# Nanobody variants against a Bacteroidota ClpS protein

The target was the adaptor protein ClpS core domain-containing protein from Bacteroidota.

Target sequence, possibly one domain of the protein: MKEKILRKSDRLSSGDEIYSLILYNDEINTFDHVIKSLVEICGHDSVQAEQCALIVHLKGSCDIKLGIREVLQAMSRSLNAKGLNSQVLKV

Starting nanobody, numbered sequentially along the chain: QLQLVESGGGLVQPGGSLRLSCEASGFTISSSFIGWYRQAPGKQRELVAYILSHGGTVYADSVKGRFTISRDNAKNTVYLQMNSLRPEDTAIYYCAKLGSSFNPGSIIYWGKGTPVTVSS

Backbone model:
């Protein structure tokens, strides 16, 4: 006889809000610095980091990561400490 | 000393394919951001695609799924494979090298351009 286990399989819990980490363009940094910072702080691989950096350069900003607020805010503080301009916004 | 030489442009029918080449001299493409832009008659020059140092690529929405940018580092050459061509793709296509600065005013080196005409 199988024990009956109640699961919340496909039902989403309310209250989980998704945030976006946004990187903005600047006039100071090099592409190499931006790419390295994305790899080290946000965990992007080199291809993703290059794509994000180029999009920021061409369009002024890029949503570089989605996630929970506290995780993204820690990443944003680290990016800003490296001289980059980033912000966390609710999706 | 820095040169970008485009080739491969021409006349092609709608639905056809064309492969553009951009041969670089005076610098190494594997350490550079190289892209294709295009300018149609009466329009502003617009981005088509970029290939970056570590192989990242970026495409304009209008060409995604139809165009592929690639490179051959041994030949110091960047390619643009253009499939499913439409009359709207008619333009002069330019190869460009982006500078190392993240600054929005970063220097771009331009090739002379290669014309592409898509018509029935």
């Amino acid at each position: 006889m199988k024990e009956k286990i109640l699961r919340k399989s496909d039902r989403l819990s309310s209250g989980d809000e998704i945030y976006s980490l946004i990187l903005y363009n600047d006039e100071i940094n090099t592409f190499d610095h931006v790419i390295k910072s994305l790899v080290e702080i946000c965990g992007h691989d080199s291809v993703q980091a290059e794509q994000c950096a180029l999009i920021v350069h061409l369009k002024g900003s890029c949503d570089i990561k989605l996630g929970i607020r506290e995780v993204l805010q820690a990443m944003s503080r680290s990016l800003n400490a490296k001289g980059l301009n980033s912000q966390v916004l609710k999706v | 000393q820095l040169q970008l030489v485009e080739s491969g442009g021409g006349l092609v029918q709608p639905g056809g394919s064309l492969r553009l080449s951009c041969e670089a001299s005076g610098f190494t493409i594997s350490s550079s951001f190289i892209g294709w832009y295009r300018q149609a008659p009466g329009k502003q020059r617009e981005l088509v695609a970029y290939i970056l140092s570590h192989g990242g690529t970026v495409y304009a929405d209008s060409v995604k799924g139809r165009f592929t940018i690639s490179r051959d580092n041994a030949k110091n050459t960047v390619y643009l494979q253009m499939n499913s061509l439409r009359p709207e793709d008619t333009a002069i296509y330019y190869c460009a090298k982006l500078g190392s600065s993240f600054n929005p005013g970063s220097i771009i080196y331009w090739g002379k351009g290669t014309p592409v005409t898509v018509s029935s």

Every structure and every effect on binding described here was predicted by a computational model, not measured.

## 1. Thr57→Arg

Thr57, in the nanobody's CDR2, made a backbone hydrogen bond with target Gln51. Introducing Thr57→Arg was predicted to lower binding, so the starting design remained the incumbent.

The variant could not be placed reliably on the target, which left no new contacts to inspect. A backbone bond can in principle survive a side-chain swap, so the trouble may have been arginine's length or charge beside the target's helix.

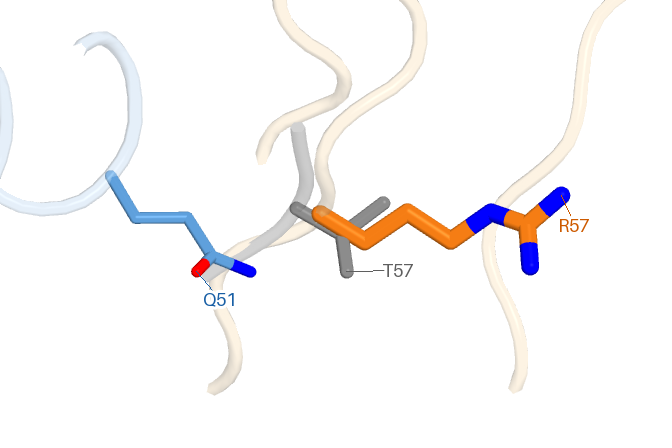
Thr57→Arg laid onto the earlier design's pose near target Gln51, with the old side chain in gray, the new one in orange and the target residue in blue. The close-ups each come from a single predicted structure, whose polar contacts are dashed; some don't hold up in repeat predictions, and the text doesn't count them.

## 2. Leu52→Thr

Leu52 in CDR2 rested against target Glu50 and Leu54. The predicted interaction between the target and the Leu52→Thr variant benefited, and this variant became the incumbent.

Thr52 gave up the contact with target Leu54, but it still lay against Glu50 and now hydrogen-bonded to it. Leucine can offer a carboxylate only a hydrocarbon surface, whereas threonine brings a hydroxyl. Giving that acidic group a polar partner probably outweighed the lost packing.

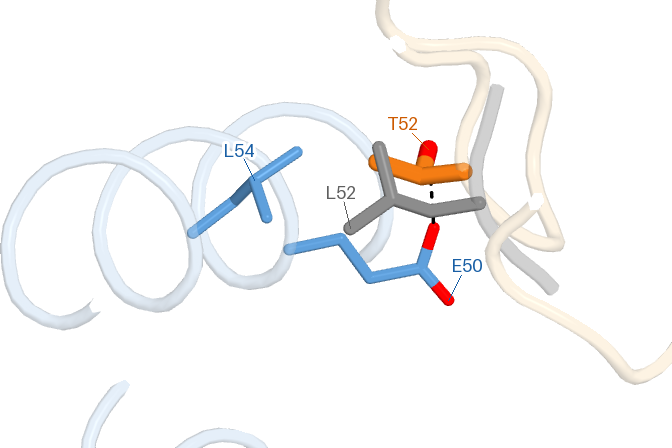
Leu52→Thr beside target Glu50 and Leu54.

## 3. Phe33→Trp

In the new incumbent, Phe33 of CDR1 contacted target Phe31, Glu50 and Leu54. Phe33→Trp was likely a large setback, going by the prediction, and was dropped.

No dependable binding mode emerged. Tryptophan preserves aromatic character but adds a second ring, and the space between these target residues may have been too tight for it.

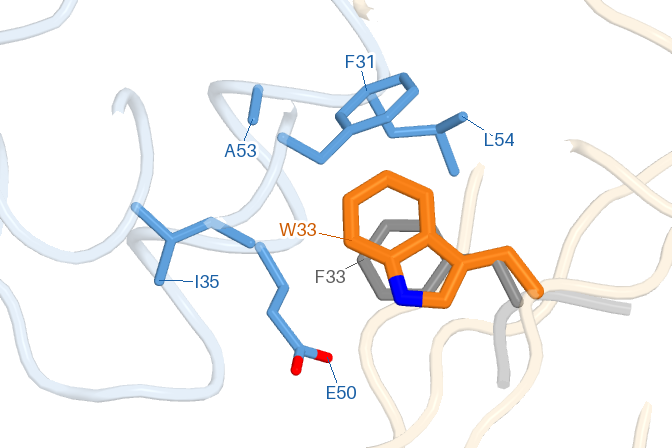
Phe33→Trp among target Phe31, Ile35, Glu50, Ala53 and Leu54.

## 4. Leu98→Glu

Leu98 in CDR3 sat against two aromatic residues of the target, Phe31 and His57. Introducing Leu98→Glu was predicted to lower binding sharply, and the leucine stayed.

The modelled complex was too uncertain to interpret. A plausible cause was the cost of stripping water from a carboxylate to put it where a nonpolar side chain had fitted.

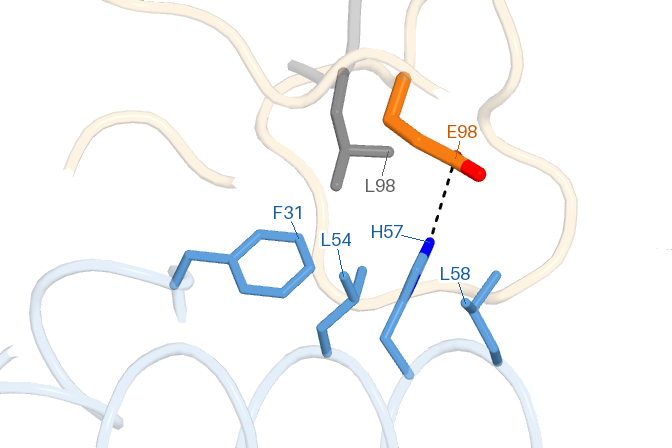
Leu98→Glu with target Phe31, Leu54, His57 and Leu58.

## 5. Phe33→Leu

This mutation put an aliphatic side chain in place of the CDR1 ring that lay against target Phe31, Glu50 and Leu54. The computed interaction between the target and the Phe33→Leu variant suffered badly, leaving the incumbent in place.

There was no trustworthy pose to examine. Leucine is hydrophobic but is shorter than phenylalanine and has no flat face. Together with the tryptophan result, this suggested that the site was sensitive to size and shape.

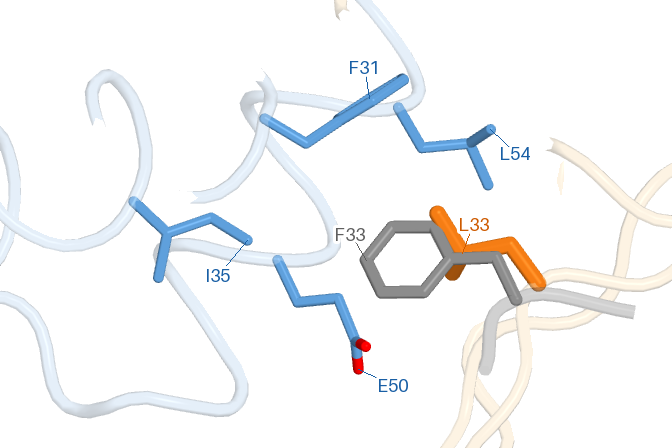
Phe33→Leu near target Phe31, Ile35, Glu50 and Leu54.

## 6. Gly56→Asn

Gly56 in CDR2 only grazed target Val47 and Gln51 in the incumbent. Gly56→Asn was predicted to be a major setback and was not kept.

The nanobody's placement became uncertain, and such faint original contacts did not explain so large a loss. Glycine may have allowed a backbone turn that other residues adopt less easily, or let the loop pass close to the target's helix.

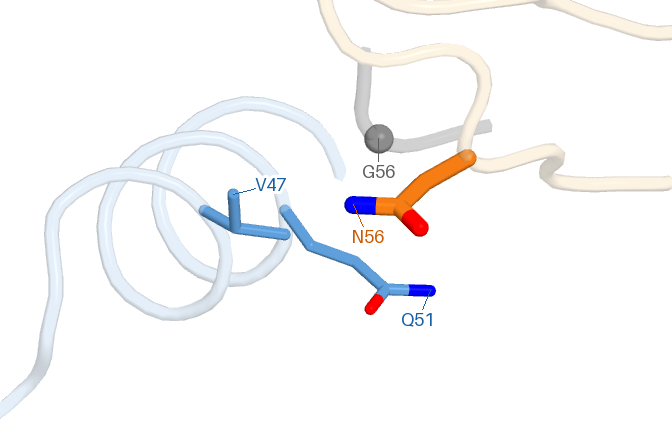
Gly56→Asn next to target Val47 and Gln51.

## 7. Phe102→Arg

Phe102 in CDR3 was surrounded by target Asn25, Phe31, Val34, Ala53, Val56 and His57. Its backbone also hydrogen-bonded to the target's Asn29 backbone and to His57. Introducing Phe102→Arg was expected to lower binding greatly, so the incumbent stood.

No reliable complex was obtained. The old contacts outlined a largely hydrophobic pocket, which would probably be a poor home for a charged guanidinium group.

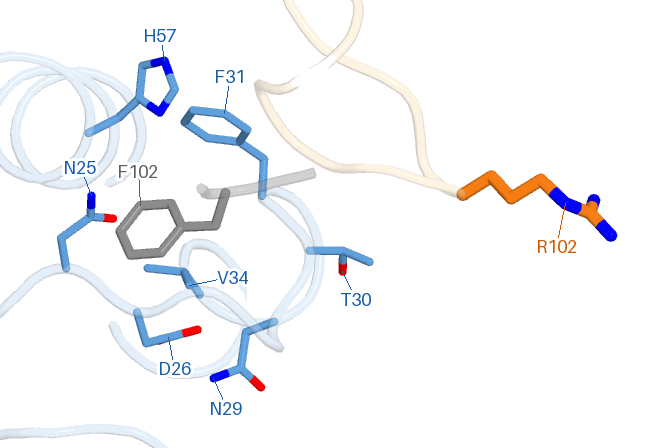
Phe102→Arg laid onto the earlier design's pose, with target Asn25, Asn29, Phe31, Val34 and His57 among the residues drawn.

## 8. Phe102→His

Histidine replaced the same CDR3 ring, whose neighbours included target Phe31, Val34 and Val56. The modelled interaction between the target and the Phe102→His variant suffered heavily, and Phe102 was retained.

Here too the binding geometry was unresolved. Histidine is flat and aromatic, but smaller and much more polar than phenylalanine. The pocket seemed to need a ring's nonpolar bulk as well as its flatness.

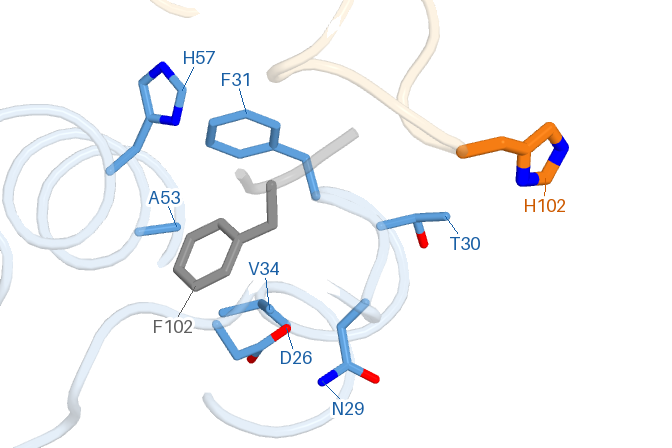
Phe102→His laid onto the earlier design's pose, amid target residues including Phe31, Val34, Ala53 and His57.

## 9. Phe33→Ile

Isoleucine took the place of the nanobody's Phe33, the neighbour of target Phe31, Glu50 and Leu54. Phe33→Ile was likely a severe setback for predicted binding and was discarded.

Its contacts could not be assigned with confidence. Isoleucine branches close to the backbone, so it probably put bulk near the loop while leaving the far end of the ring's space empty.

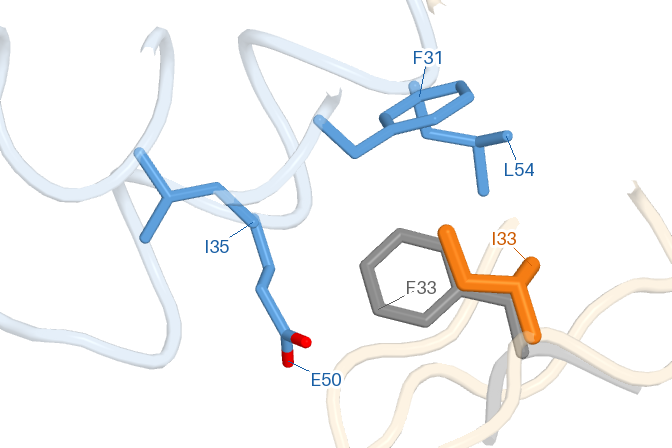
Phe33→Ile with target Phe31, Ile35, Glu50 and Leu54.

## 10. Gly56→Tyr

This mutation added a large aromatic side chain where CDR2 had just brushed target Val47 and Gln51. Introducing Gly56→Tyr was predicted to lower binding steeply, and the glycine stayed.

The prediction did not settle on a credible pose. Asparagine and tyrosine differ greatly, so their similar outcomes pointed to something specific to glycine, perhaps its small size or its backbone freedom.

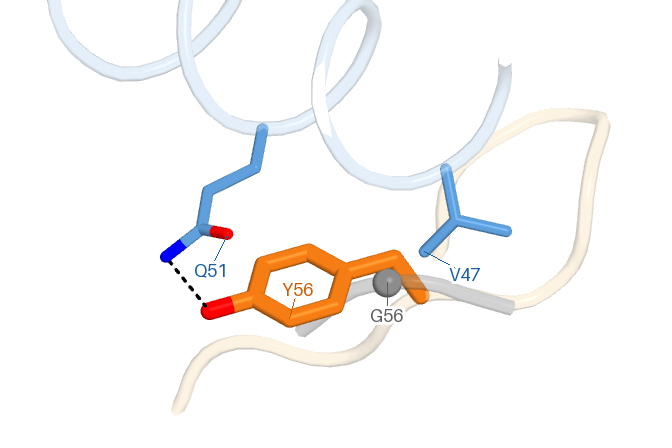
Gly56→Tyr beside target Val47 and Gln51.

## 11. Phe33→Met

A flexible, unbranched side chain replaced the CDR1 phenylalanine that touched target Phe31, Glu50 and Leu54. The predicted interaction between the target and the Phe33→Met variant suffered, so the incumbent was unchanged.

Met33 reached the same target residues. Elsewhere, nanobody Ser53 traded its backbone hydrogen bond to target Glu50 for a side-chain one, Phe102 gained contact with target Asp26, and Asn103 lost its backbone bond to target His57. Methionine cost less than tryptophan, leucine or isoleucine, possibly because it could bend to fit the site, though without matching a rigid phenyl ring.

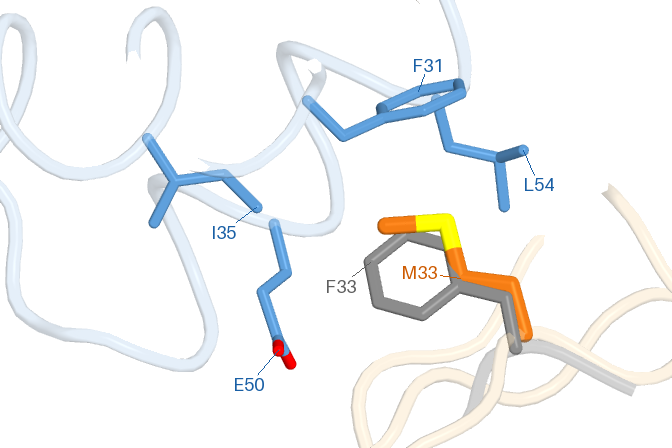
Phe33→Met among target Phe31, Ile35, Glu50 and Leu54.

## 12. His54→Tyr

The nanobody's His54, in CDR2, lay against target Ser46, Val47 and Glu50, and hydrogen-bonded to Glu50 through both backbone and side chain. His54→Tyr was likely a wash, according to the prediction, and was not carried forward.

Tyr54 kept the packing and the backbone bond but lost the side-chain bond. Either that bond contributed little, or the larger ring made up for it.

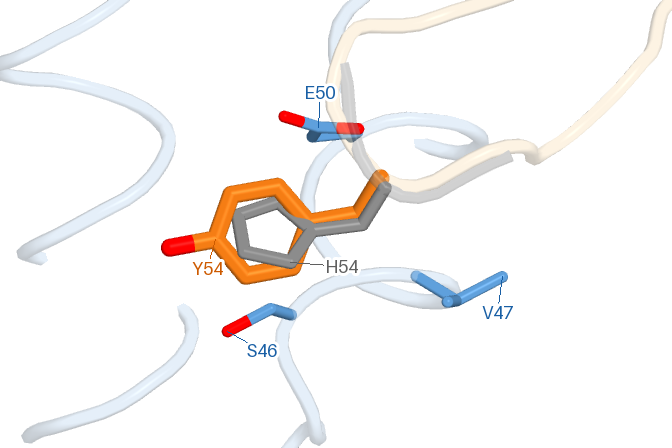
His54→Tyr with target Ser46, Val47 and Glu50.

## 13. Leu98→Tyr

Tyrosine replaced the CDR3 leucine that contacted target Phe31 and His57. Introducing Leu98→Tyr was computed to lower binding by a wide margin, and the incumbent held.

The variant had no convincing placement. Aromatic neighbours can make another ring look attractive, but tyrosine is longer and more rigid than leucine and ends in a hydroxyl. With glutamate also disfavored, the site appeared to suit a compact, nonpolar side chain.

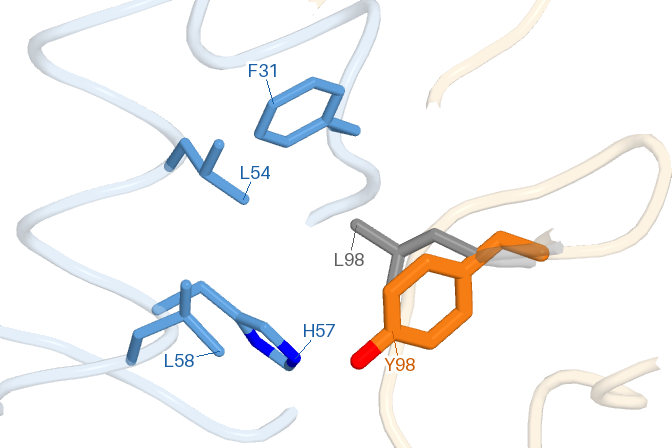
Leu98→Tyr near target Phe31, Leu54, His57 and Leu58.

## 14. Val58→Thr

Val58 in CDR2 leaned on target Leu54. The modelled interaction between the target and the Val58→Thr variant was essentially unaffected, and the incumbent kept its valine.

Thr58 made only glancing contact with target Gln51 and Leu54. Framework Leu47 also lost its contact with target Leu58, and nanobody Asn103 lost its backbone bond to target His57. Threonine has nearly the same branched shape as valine, which may be why it was tolerated despite these losses.

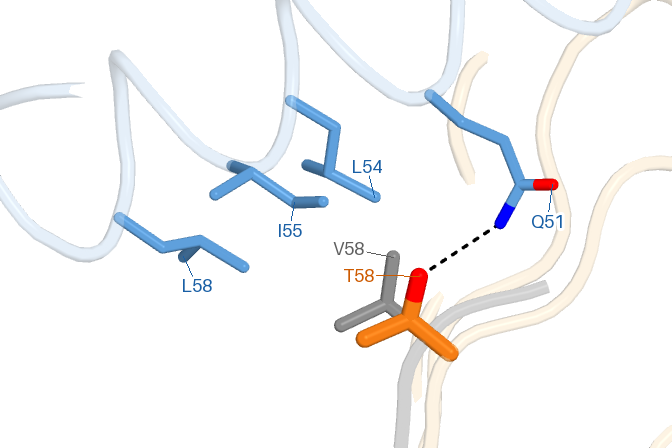
Val58→Thr with target Gln51, Leu54, Ile55 and Leu58.

## 15. Asn103→Ser

Asn103 in CDR3 touched Glu27 in a target loop and made a backbone hydrogen bond to target His57. Asn103→Ser was predicted to be an improvement, and it joined Leu52→Thr in the incumbent.

Ser103 stayed against target Glu27, although the bond to His57 was absent, and neighbouring Phe102 gained contact with target Asp26. The shorter side chain may have let CDR3 settle more comfortably against the loop. The contacts alone did not explain the gain, since Phe33→Met had produced the same exchange.

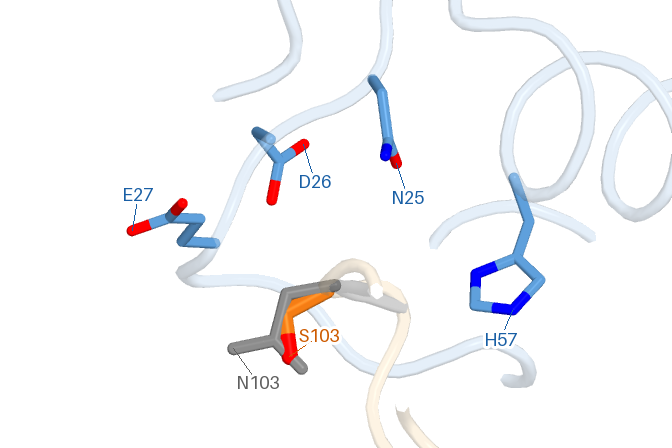
Asn103→Ser beside target Asn25, Asp26, Glu27 and His57.

## 16. Val58→Ala

In the updated incumbent, Val58 contacted both Leu54 and Ile55 of the target. Introducing Val58→Ala was predicted to lower binding sharply, and the mutation was dropped.

Ala58 still reached target Leu54 but no longer Ile55, and a new hydrogen bond from nanobody Ser53 to target Glu50 did not make up the difference. Threonine had been tolerated with only light contacts, so lost packing was probably not the whole story. The beta branch shared by valine and threonine may also have supported the local backbone.

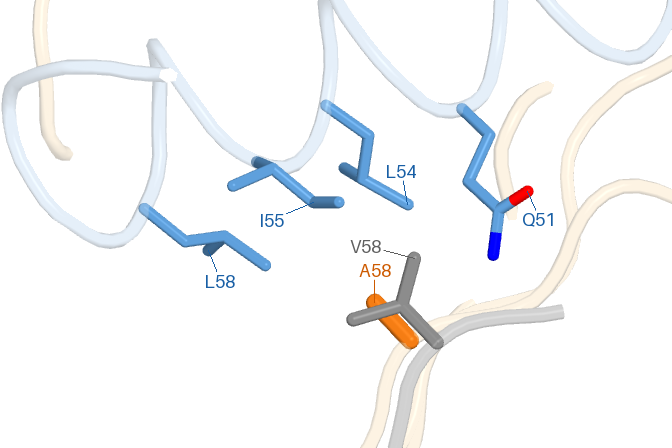
Val58→Ala near target Gln51, Leu54, Ile55 and Leu58.

## 17. Gly105→Ser

Gly105 in CDR3 had only a marginal contact with target His57. The predicted interaction between the target and the Gly105→Ser variant benefited greatly, making it the incumbent, with Thr52 and Ser103 retained.

Ser105 itself merely skimmed target Glu27, but nanobody Ser103 now hydrogen-bonded to that glutamate. The effect therefore looked indirect. Serine restricts the backbone more than glycine does, and it may have held CDR3 in a shape that aimed the Ser103 hydroxyl at the carboxylate.

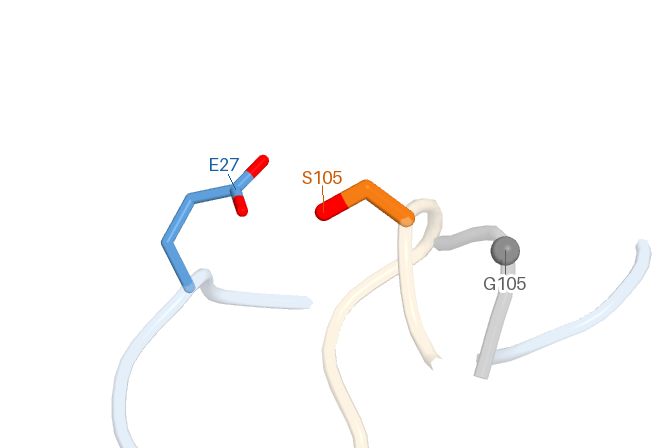
Gly105→Ser with target Glu27.

## 18. His54→Ala

Nanobody His54 now rested on target Ser46 and Glu50, still bonding to Glu50 through backbone and side chain. His54→Ala was likely a wash for computed binding, so the histidine remained.

Ala54 contacted target Ser46 and Val47 and preserved the backbone bond to Glu50. Histidine, tyrosine and alanine all kept that bond and fared alike, which suggested that the main chain mattered more here than the side chain.

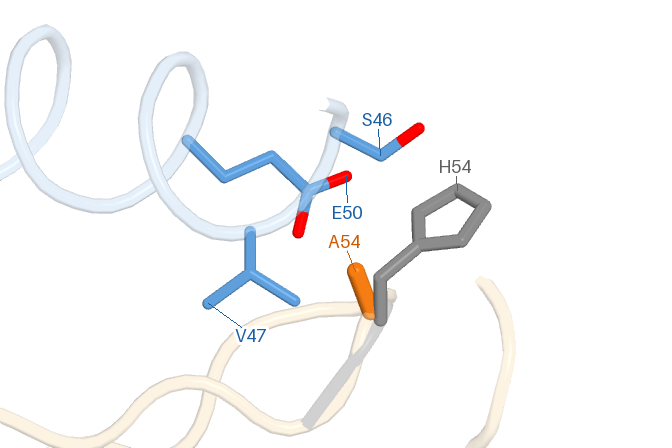
His54→Ala beside target Ser46, Val47 and Glu50.

## 19. Gly99→Pro

Gly99 in CDR3 made slight contact with target Phe31. Introducing Gly99→Pro was predicted to lower binding severely, and the incumbent was kept.

The bound arrangement was too doubtful to yield contacts. Proline constrains the backbone and removes its amide hydrogen. That may have distorted the stretch between nanobody Leu98 and Ser100, both of which engaged target Phe31.

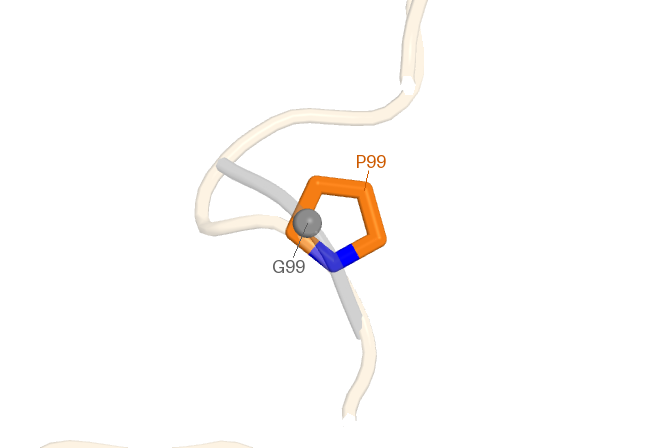
Gly99→Pro laid onto the earlier design's pose, with no target residue close enough to be drawn.

## The resulting design and what the target wanted

The best design was Leu52→Thr + Asn103→Ser + Gly105→Ser. Its predicted binding ranked far above that of the starting nanobody, and its interface was modelled with confidence.

Final sequence: QLQLVESGGGLVQPGGSLRLSCEASGFTISSSFIGWYRQAPGKQRELVAYITSHGGTVYADSVKGRFTISRDNAKNTVYLQMNSLRPEDTAIYYCAKLGSSFSPSSIIYWGKGTPVTVSS

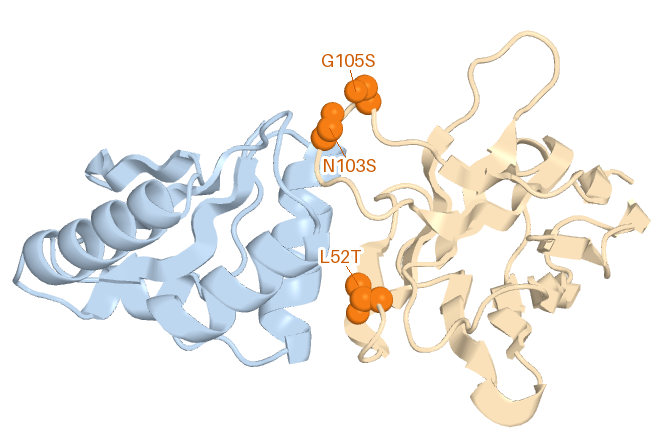
The whole final complex, with the target in pale blue, the nanobody in pale orange and the side chains that differ from the start as orange spheres.

The predictions favored a closely fitted hydrophobic core. Nanobody Phe102 occupied the pocket lined by target Phe31, Val34, Ala53, Val56 and His57, while nanobody Phe33 and Leu98 also met target Phe31. Position 58 did best with a beta-branched side chain, valine or threonine, near target Leu54. Nanobody Leu47 and Tyr50 covered target Leu58, though neither was varied.

Around that core, the predictions favored small hydroxyl side chains facing the target's glutamates: Thr52 for Glu50 and Ser103 for Glu27, the latter apparently helped by Ser105. Backbone hydrogen bonds tied CDR2 to target Glu50 and Gln51, and CDR3 to target Asn29, Phe31 and His57. Nanobody position 54 kept its backbone bond with either a larger or a smaller side chain.

On the same predicted evidence, the nanobody changes to avoid were reshaping Phe33, putting charged or polar groups at 98 or 102, trimming 58 to alanine, and placing arginine at 57. Glycines had to be judged individually: serine was favored at 105, but Gly56 was best left alone and proline was best kept out of position 99.